# Designing a minibinder against an NrpR regulatory domain-containing protein

The target was an NrpR regulatory domain-containing protein from Euryarchaeota.

Target sequence: MPRLLKFINHSIEDFAIQVTYNPTEGTGQVVYNLSVFRTCDVAPAVEIIRGACRSGVCVSDLVKFIPEGESLDGYKIPPGSTGICTVCSITLDGLLLKRGVPLNPIGGGVIEIVDRIPRRFTQIIRYEDTTIDPLQVLASQDITSISRVISTGNGTILANIRECHMEAEPLVAELLDDLADSRFTGVLEVGMPNSPLLGVQISPQYIGMVAVGGTNPIAAVKEAGYPVITRAMKGLLDVSEMEEISTSSY

Starting binder sequence: SPQEEVFEVVVRYLDARDLDGPYDALFLRRFERYADEYDREVGDEGGFDYVRFFSFVANRFLDDIRDSATDDELEYVRILLRPMKHVVRRIFRN

This is the structural model for those sequences.
């Protein structure tokens, strides 16, 4: 029997169910992305990432640095390179699932920001129609302007969207309140029932939820001309192994 | 002023979503009154807290309409005010 293709919506579900992060306690596991930089570029990359997080385009300001020669989930950091783990927005999906909110992941895309307000998705790739992470594909197309959003409040950022039944709205509201004082700052928008969200159609009796893309700070580094390779290593990482980018020694 | 900055963000948010229904308009019309109430009852001792200010304004609006709005209208307003709160938090976080 031929092996069936595994579409991204199924991969999202597999990682999301493993999330144990507790935003009130600041403990547990988040989904992470790994980006690999030349070690000589880490100091300027860190400054750009700090700026991105202050501008509200980051899922979290928690990071983990992986020195050359060390491995994380089977990937070894090459000589002359340093890895930076950032929190993946799929962590939101895990937080919602833990509270009993079943989700339909919709897709990842690019959102236009005008005067710091999200206007609409300008591109979207639906998870059910792809075997490759949409944000990884879109980031490779040089169609974002994260640096411009940071400096002017206008431009484009990476984001993803999911939906849940409107009856779950009280549970969503509780989670958002718990996130308010946490290191998870990635929720961009929550929609109204029976309404499109940022130009994306939402199922009847559902509400949409948009999170910023976990690779937005990395895209900003790439825009500044620093080479970076992002590995789609959607693994789990305990926040106790991570540090705040604002107080890192780099 | 910081209160005027929050008001301008709310206006831009409603405009970006084409939200101009009766409760959207009513919230805008009453905003200054709630801002004045905040100054009297809370103040900004120790610095202005944007999210606390917005939450105060939102709660006062909900209290004001509780007896005249239907359950569906109250639910609409509650759901509307949440994304505004998140936008305020995001924009003024730093």
């Amino acid at each position: 029997m031929p092996r069936l293709l595994k579409f991204i919506n199924h991969s999202i579900e597999d990682f999301a169910i493993q999330v144990t992060y507790n935003p009130t306690e600041g403990t547990g596991q988040v989904v992470y992305n790994l980006s690999v930089f030349r070690t000589c570029d880490v100091a300027p990359a860190v400054e750009i990432i700090r700026g991105a997080c202050r501008s509200g385009v980051c899922v979290s300001d928690l990071v983990k640095f992986i020195p050359e020669g060390e491995s994380l989930d089977g990937y070894k950091i090459p000589p002359g390179s340093t890895g930076i783990c950032t929190v993946c927005s799929i962590t939101l999906d895990g937080l919602l699932l833990k509270r009993g909110v079943p989700l339909n992941p919709i897709g990842g895309g690019v959102i236009e920001i005008v005067d710091r307000i999200p206007r609409r998705f300008t591109q979207i790739i639906r998870y059910e129609d792809t075997t490759i992470d949409p944000l990884q594909v879109l980031a490779s197309q040089d169609i974002t302007s994260i640096s411009r959003v940071i400096s002017t409040g206008n431009g484009t950022i990476l984001a993803n969207i999911r939906e849940c039944h409107m009856e779950a709205e009280p549970l969503v509201a509780e989670l958002l309140d718990d996130l308010a004082d946490s290191r998870f700052t990635g929720v961009l928008e929550v929609g109204m029932p029976n309404s499109p969200l940022l130009g994306v159609q939402i199922s009847p009796q559902y509400i949409g939820m948009v999170a910023v893309g976990g690779t937005n700070p990395i895209a900003a580094v790439k825009e500044a001309g620093y080479p970076v390779i992002t590995r789609a290593m959607k693994g789990l990482l305990d926040v106790s192994e991570m540090e705040e980018i604002s107080t890192s020694s780099y | 002023s910081p209160q005027e900055e929050v008001f301008e963000v709310v206006v831009r948010y409603l405009d970006a979503r084409d939200l101009d229904g009766p409760y959207d308009a009513l919230f805008l019309r009453r905003f200054e009154r709630y801002a004045d109430e905040y100054d009297r009852e809370v103040g900004d001792e120790g610095g202005f807290d944007y999210v606390r200010f917005f939450s105060f304004v939102a709660n006062r609006f909900l209290d004001d309409i509780r007896d005249s709005a239907t359950d569906d209208e109250l639910e609409y307003v509650r759901i509307l005010l949440r994304p505004m709160k998140h936008v305020v938090r995001r924009i003024f976080r730093n």

Every structure and binding outcome described here was computed, not measured.

Candidate 1. The first replacement was I to D at position 91, in binder helix 4, where isoleucine rested against target R116. The candidate was predicted to bind more weakly, and the starting design remained the current lead. D91 made no lasting contact, and the binder shifted, with Y76 leaving target M192 and R89 leaving target A180. Nonpolar packing probably served better here than a charge opposite to the arginine's.

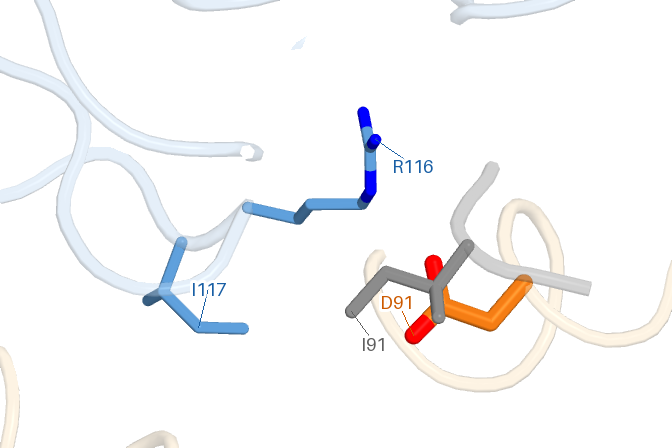
I to D at position 91 beside target R116 and I117, with the old side chain gray, the new one orange and target residues blue. Throughout, dashed lines are the polar contacts of just the one model drawn; the discussion ignores those that don't recur across predictions.

Candidate 2. N to Q at position 94 lengthened the binder's terminal residue, which lay against target R54 and hydrogen-bonded to its backbone. Predicted binding was essentially unchanged, and the lead stood. Q94 only grazed R54, while binder R89 gained a salt bridge to target D177. Either the terminal bond mattered little or the bridge offset its loss.

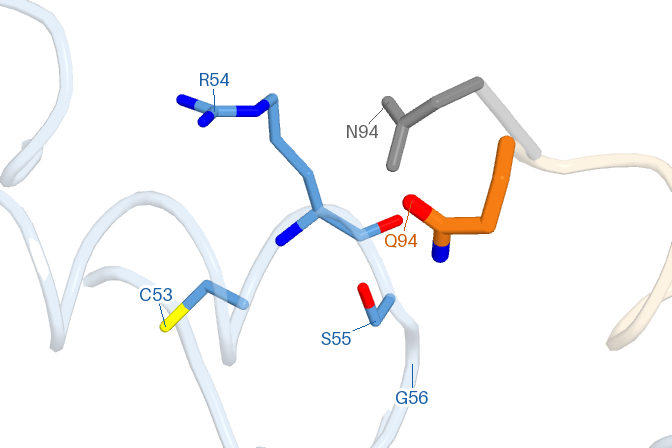
N to Q at position 94, with target C53, R54, S55 and G56.

Candidate 3. D to E at position 24 altered a helix 2 residue with no regular target contact. This candidate outperformed the lead in silico and took its place. E24 also stayed clear of the target. The bridge from binder R89 to target D177 appeared, but it had brought no net gain in candidate 2, so the contacts left the result unexplained. Glutamate's greater helix propensity may have helped.

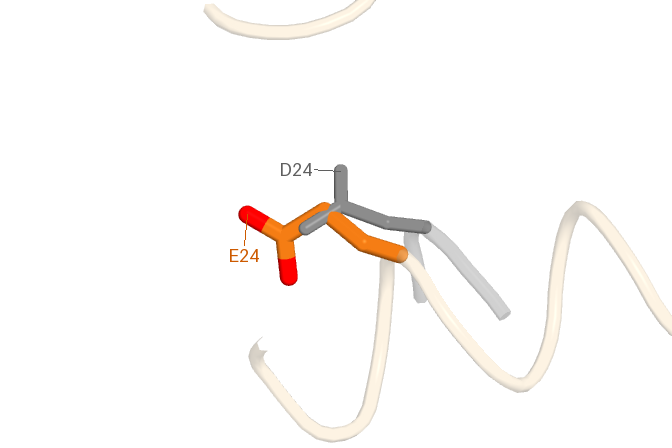
D to E at position 24, with no target residue near enough to draw.

Candidate 4. R to N at position 90 changed a helix 4 arginine that leaned on target L188 and hydrogen-bonded to the backbones of target R116 and L188. The calculation strongly disfavored it. N90 bonded only to the backbone of target V187, while binder H86 lost its hold on V187 and binder R89 its bridge. Asparagine was probably too short to span the two target segments that arginine had joined.

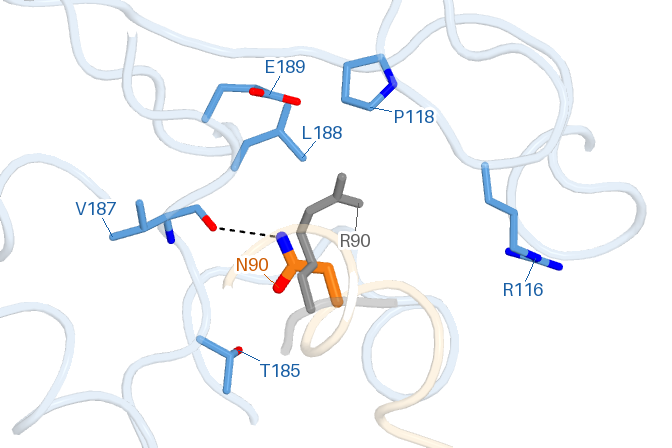
R to N at position 90, with target R116, P118, T185, V187, L188 and E189.

Candidate 5. K to Y at position 85, in helix 4, exchanged a lysine that formed a salt bridge with target D177. The result was a poorer predicted binder. Y85 merely brushed target A180, and binder H86 and R89 lost their links to target V187 and D177. A neutral ring seemed a poor partner for this acidic spot.

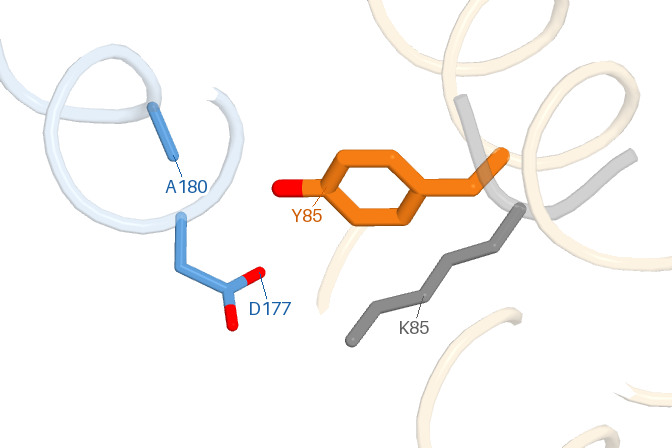
K to Y at position 85, with target D177 and A180.

Candidate 6. A to P at position 16 affected a helix 1 alanine nestled against target R119. By the model, this candidate was far less likely to bind. P16 still touched R119, but binder R12 lost its hydrogen bond to the backbone of target D115. Proline cannot donate a backbone hydrogen bond and may have distorted the helix.

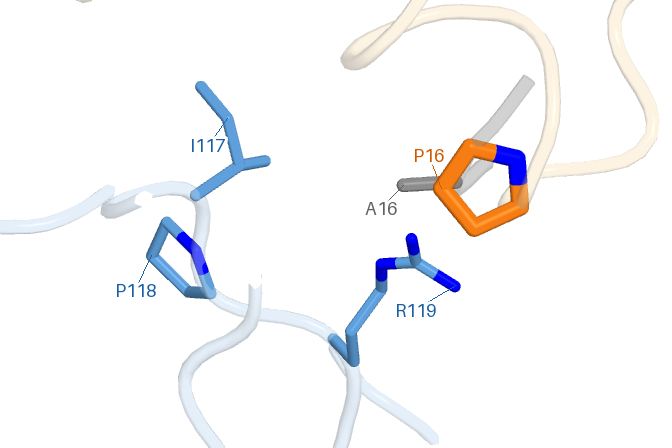
A to P at position 16, with target I117, P118 and R119.

Candidate 7. R to H at position 12 replaced a helix 1 arginine that engaged target D115 through packing, a salt bridge and a backbone hydrogen bond. The candidate underperformed in silico. H12 kept none of these and only skimmed target I117 and R119. Being shorter and mostly uncharged, histidine probably could not hold the acidic loop.

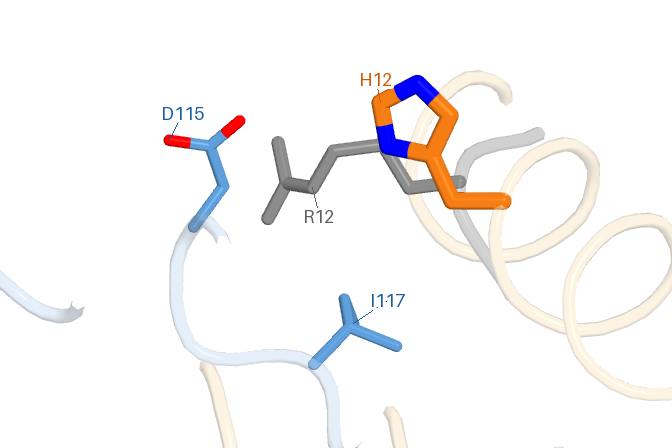
R to H at position 12, with target D115 and I117.

Candidate 8. F to Y at position 7 added a hydroxyl to a helix 1 ring with no persistent target contact. The calculation rated it about level with the current lead, which was retained. Y7 likewise stayed out of the interface, where this small addition apparently made little difference.

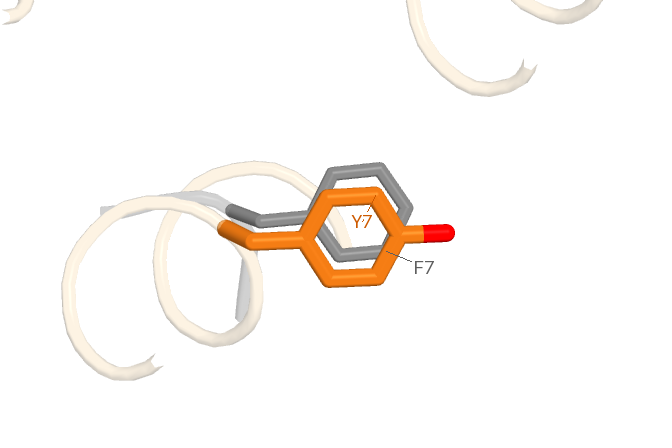
F to Y at position 7, with no target residue within drawing range.

Candidate 9. R to D at position 17 reversed the charge of a helix 1 residue that paired with target E189 and hydrogen-bonded to the backbone of target P118. Weaker binding was predicted. D17 put a negative charge beside E189, and binder R12 and R90 lost their backbone bonds to target D115 and R116. Repulsion had probably taken the place of attraction.

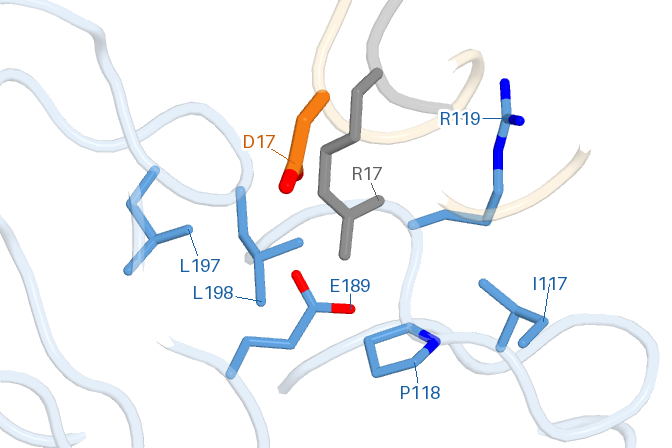
R to D at position 17, with target I117, P118, R119, E189, L197 and L198.

Candidate 10. R to E at position 29 reversed a charge in helix 2, at a site that did not engage the target. The model saw no appreciable change, and the replacement was not kept. E29 found no partner either, suggesting that charge mattered little away from the interface.

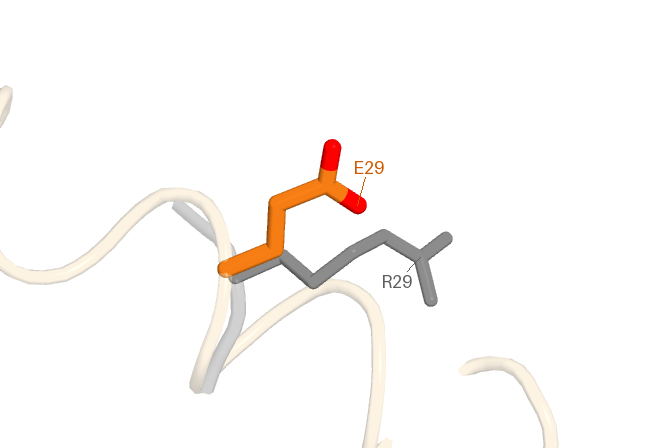
R to E at position 29, with no target residue close enough to show.

Candidate 11. R to Q at position 93 changed an arginine in the binder's tail that lay along target T185. The calculation disfavored this candidate. Q93 did not maintain the contact, while binder R89 lost its bridge to target D177 and binder R90 its bond to the L188 backbone of the target. The arginine may have helped tether this end of the binder.

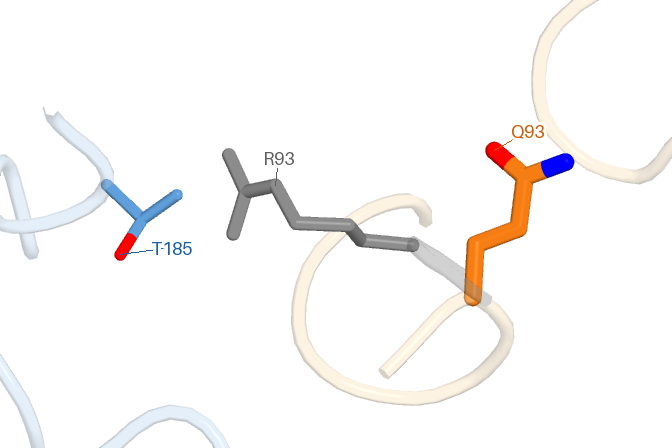
R to Q at position 93, with target T185.

Candidate 12. R to I at position 93 put a branched, nonpolar side chain in place of the same arginine beside target T185. It was less likely to bind, by the model. I93 failed to settle against the target, and the same two links from binder R89 and R90 disappeared. Hydrophobicity seemed no substitute for arginine's reach or charge.

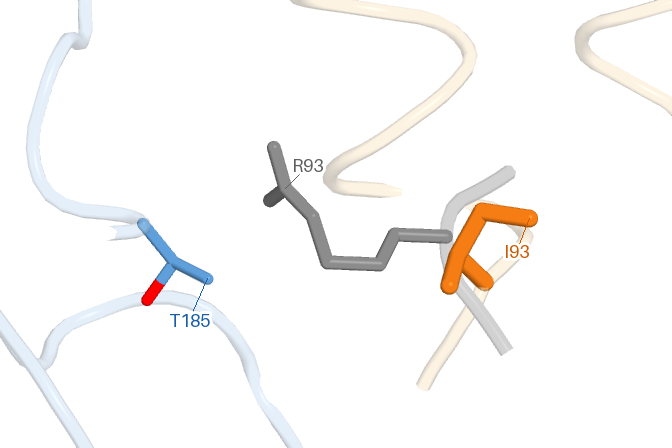
R to I at position 93, with target T185.

Candidate 13. R to M at position 93 exchanged the arginine touching target T185 for a long, flexible, neutral residue. This was a poorer predicted binder than the lead. M93 lost T185, although the other contacts survived. All three substitutes had thus given up both that contact and the positive charge, and either loss could have been responsible.

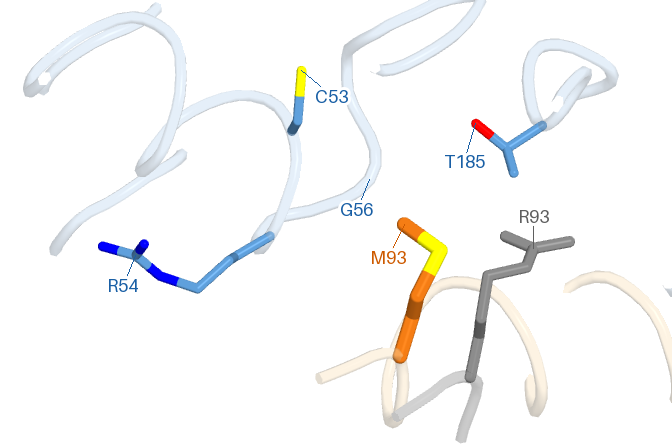
R to M at position 93, with target C53, R54, G56 and T185.

Candidate 14. Y to W at position 13 enlarged a helix 1 ring that only lightly touched target I117 and E189. The candidate was predicted to bind much more tightly and became the current lead. W13 hydrogen-bonded to E189, and binder R12 and I91 closed against I117, although binder R90 lost its bond to the backbone of target R116. Tyrosine had also bonded to E189 in candidates 5 and 12, so the gain probably owed something to the indole's bulk and the closer packing nearby.

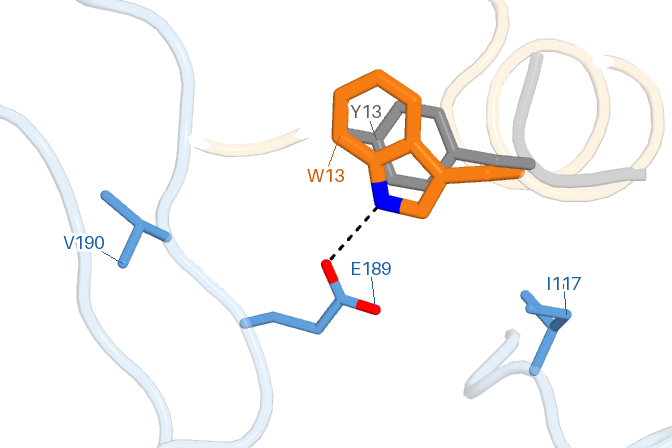
Y to W at position 13, with target I117, E189 and V190.

Candidate 15. P to R at position 83 replaced a proline within helix 4 that sat against target V190. The calculation favored it, making it the new lead. R83 formed a salt bridge with target E169 and lay along target V190 and G191, hydrogen-bonding to both backbones. Binder W13 also settled against target I117. Arginine apparently suited this pairing of an acid with exposed backbone, and removing proline may have regularized the helix.

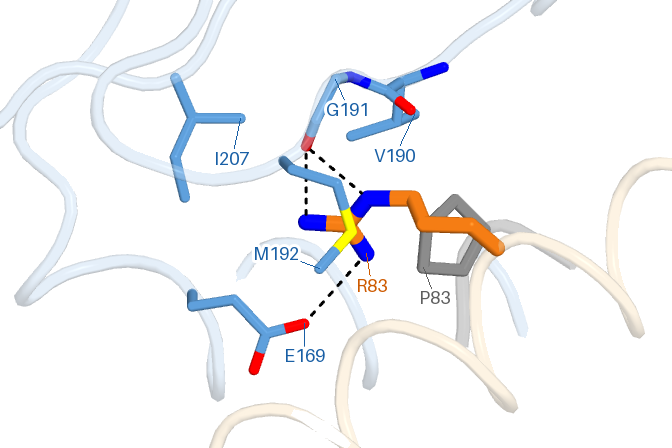
P to R at position 83, with target E169, V190, G191, M192 and I207.

Candidate 15 was the best design overall, a far better predicted binder than the start, with a confidently modelled interface. It carried Y to W at position 13, D to E at position 24 and P to R at position 83.

Final binder sequence: SPQEEVFEVVVRWLDARDLDGPYEALFLRRFERYADEYDREVGDEGGFDYVRFFSFVANRFLDDIRDSATDDELEYVRILLRRMKHVVRRIFRN

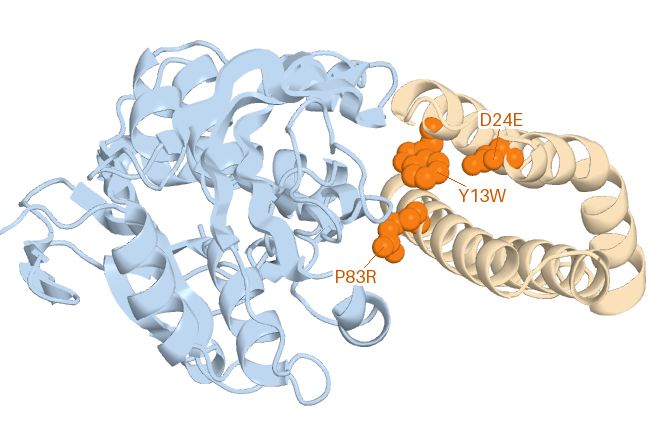
The final complex, with the target pale blue, the binder pale orange and the side chains that differ from the start as orange spheres.

The predictions favored a binder that gripped the target's 115–119 and 187–193 segments with helices 1 and 4. Long, positive side chains carried much of the interface: binder R12 met target D115, R17 and R90 met E189, and R83 met E169, each also bonding to target backbone. Binder position 13 did best with a large aromatic hydrogen-bond donor reaching target I117 and E189. Nonpolar isoleucine suited position 91, small alanine suited 16, and arginine suited 93. Lysine was preferred to tyrosine at 85, although its bridge to target D177 was absent from the final model. Binder L19, Y76, I79 and L80 covered target M192 but were never varied.

The calculations argued against proline at binder positions 16 and 83, aspartate at 17 and 91, and shorter or neutral substitutes for the arginines at 12, 90 and 93. Away from the interface, they were indifferent to the replacements at 7 and 29 and preferred glutamate to aspartate at 24.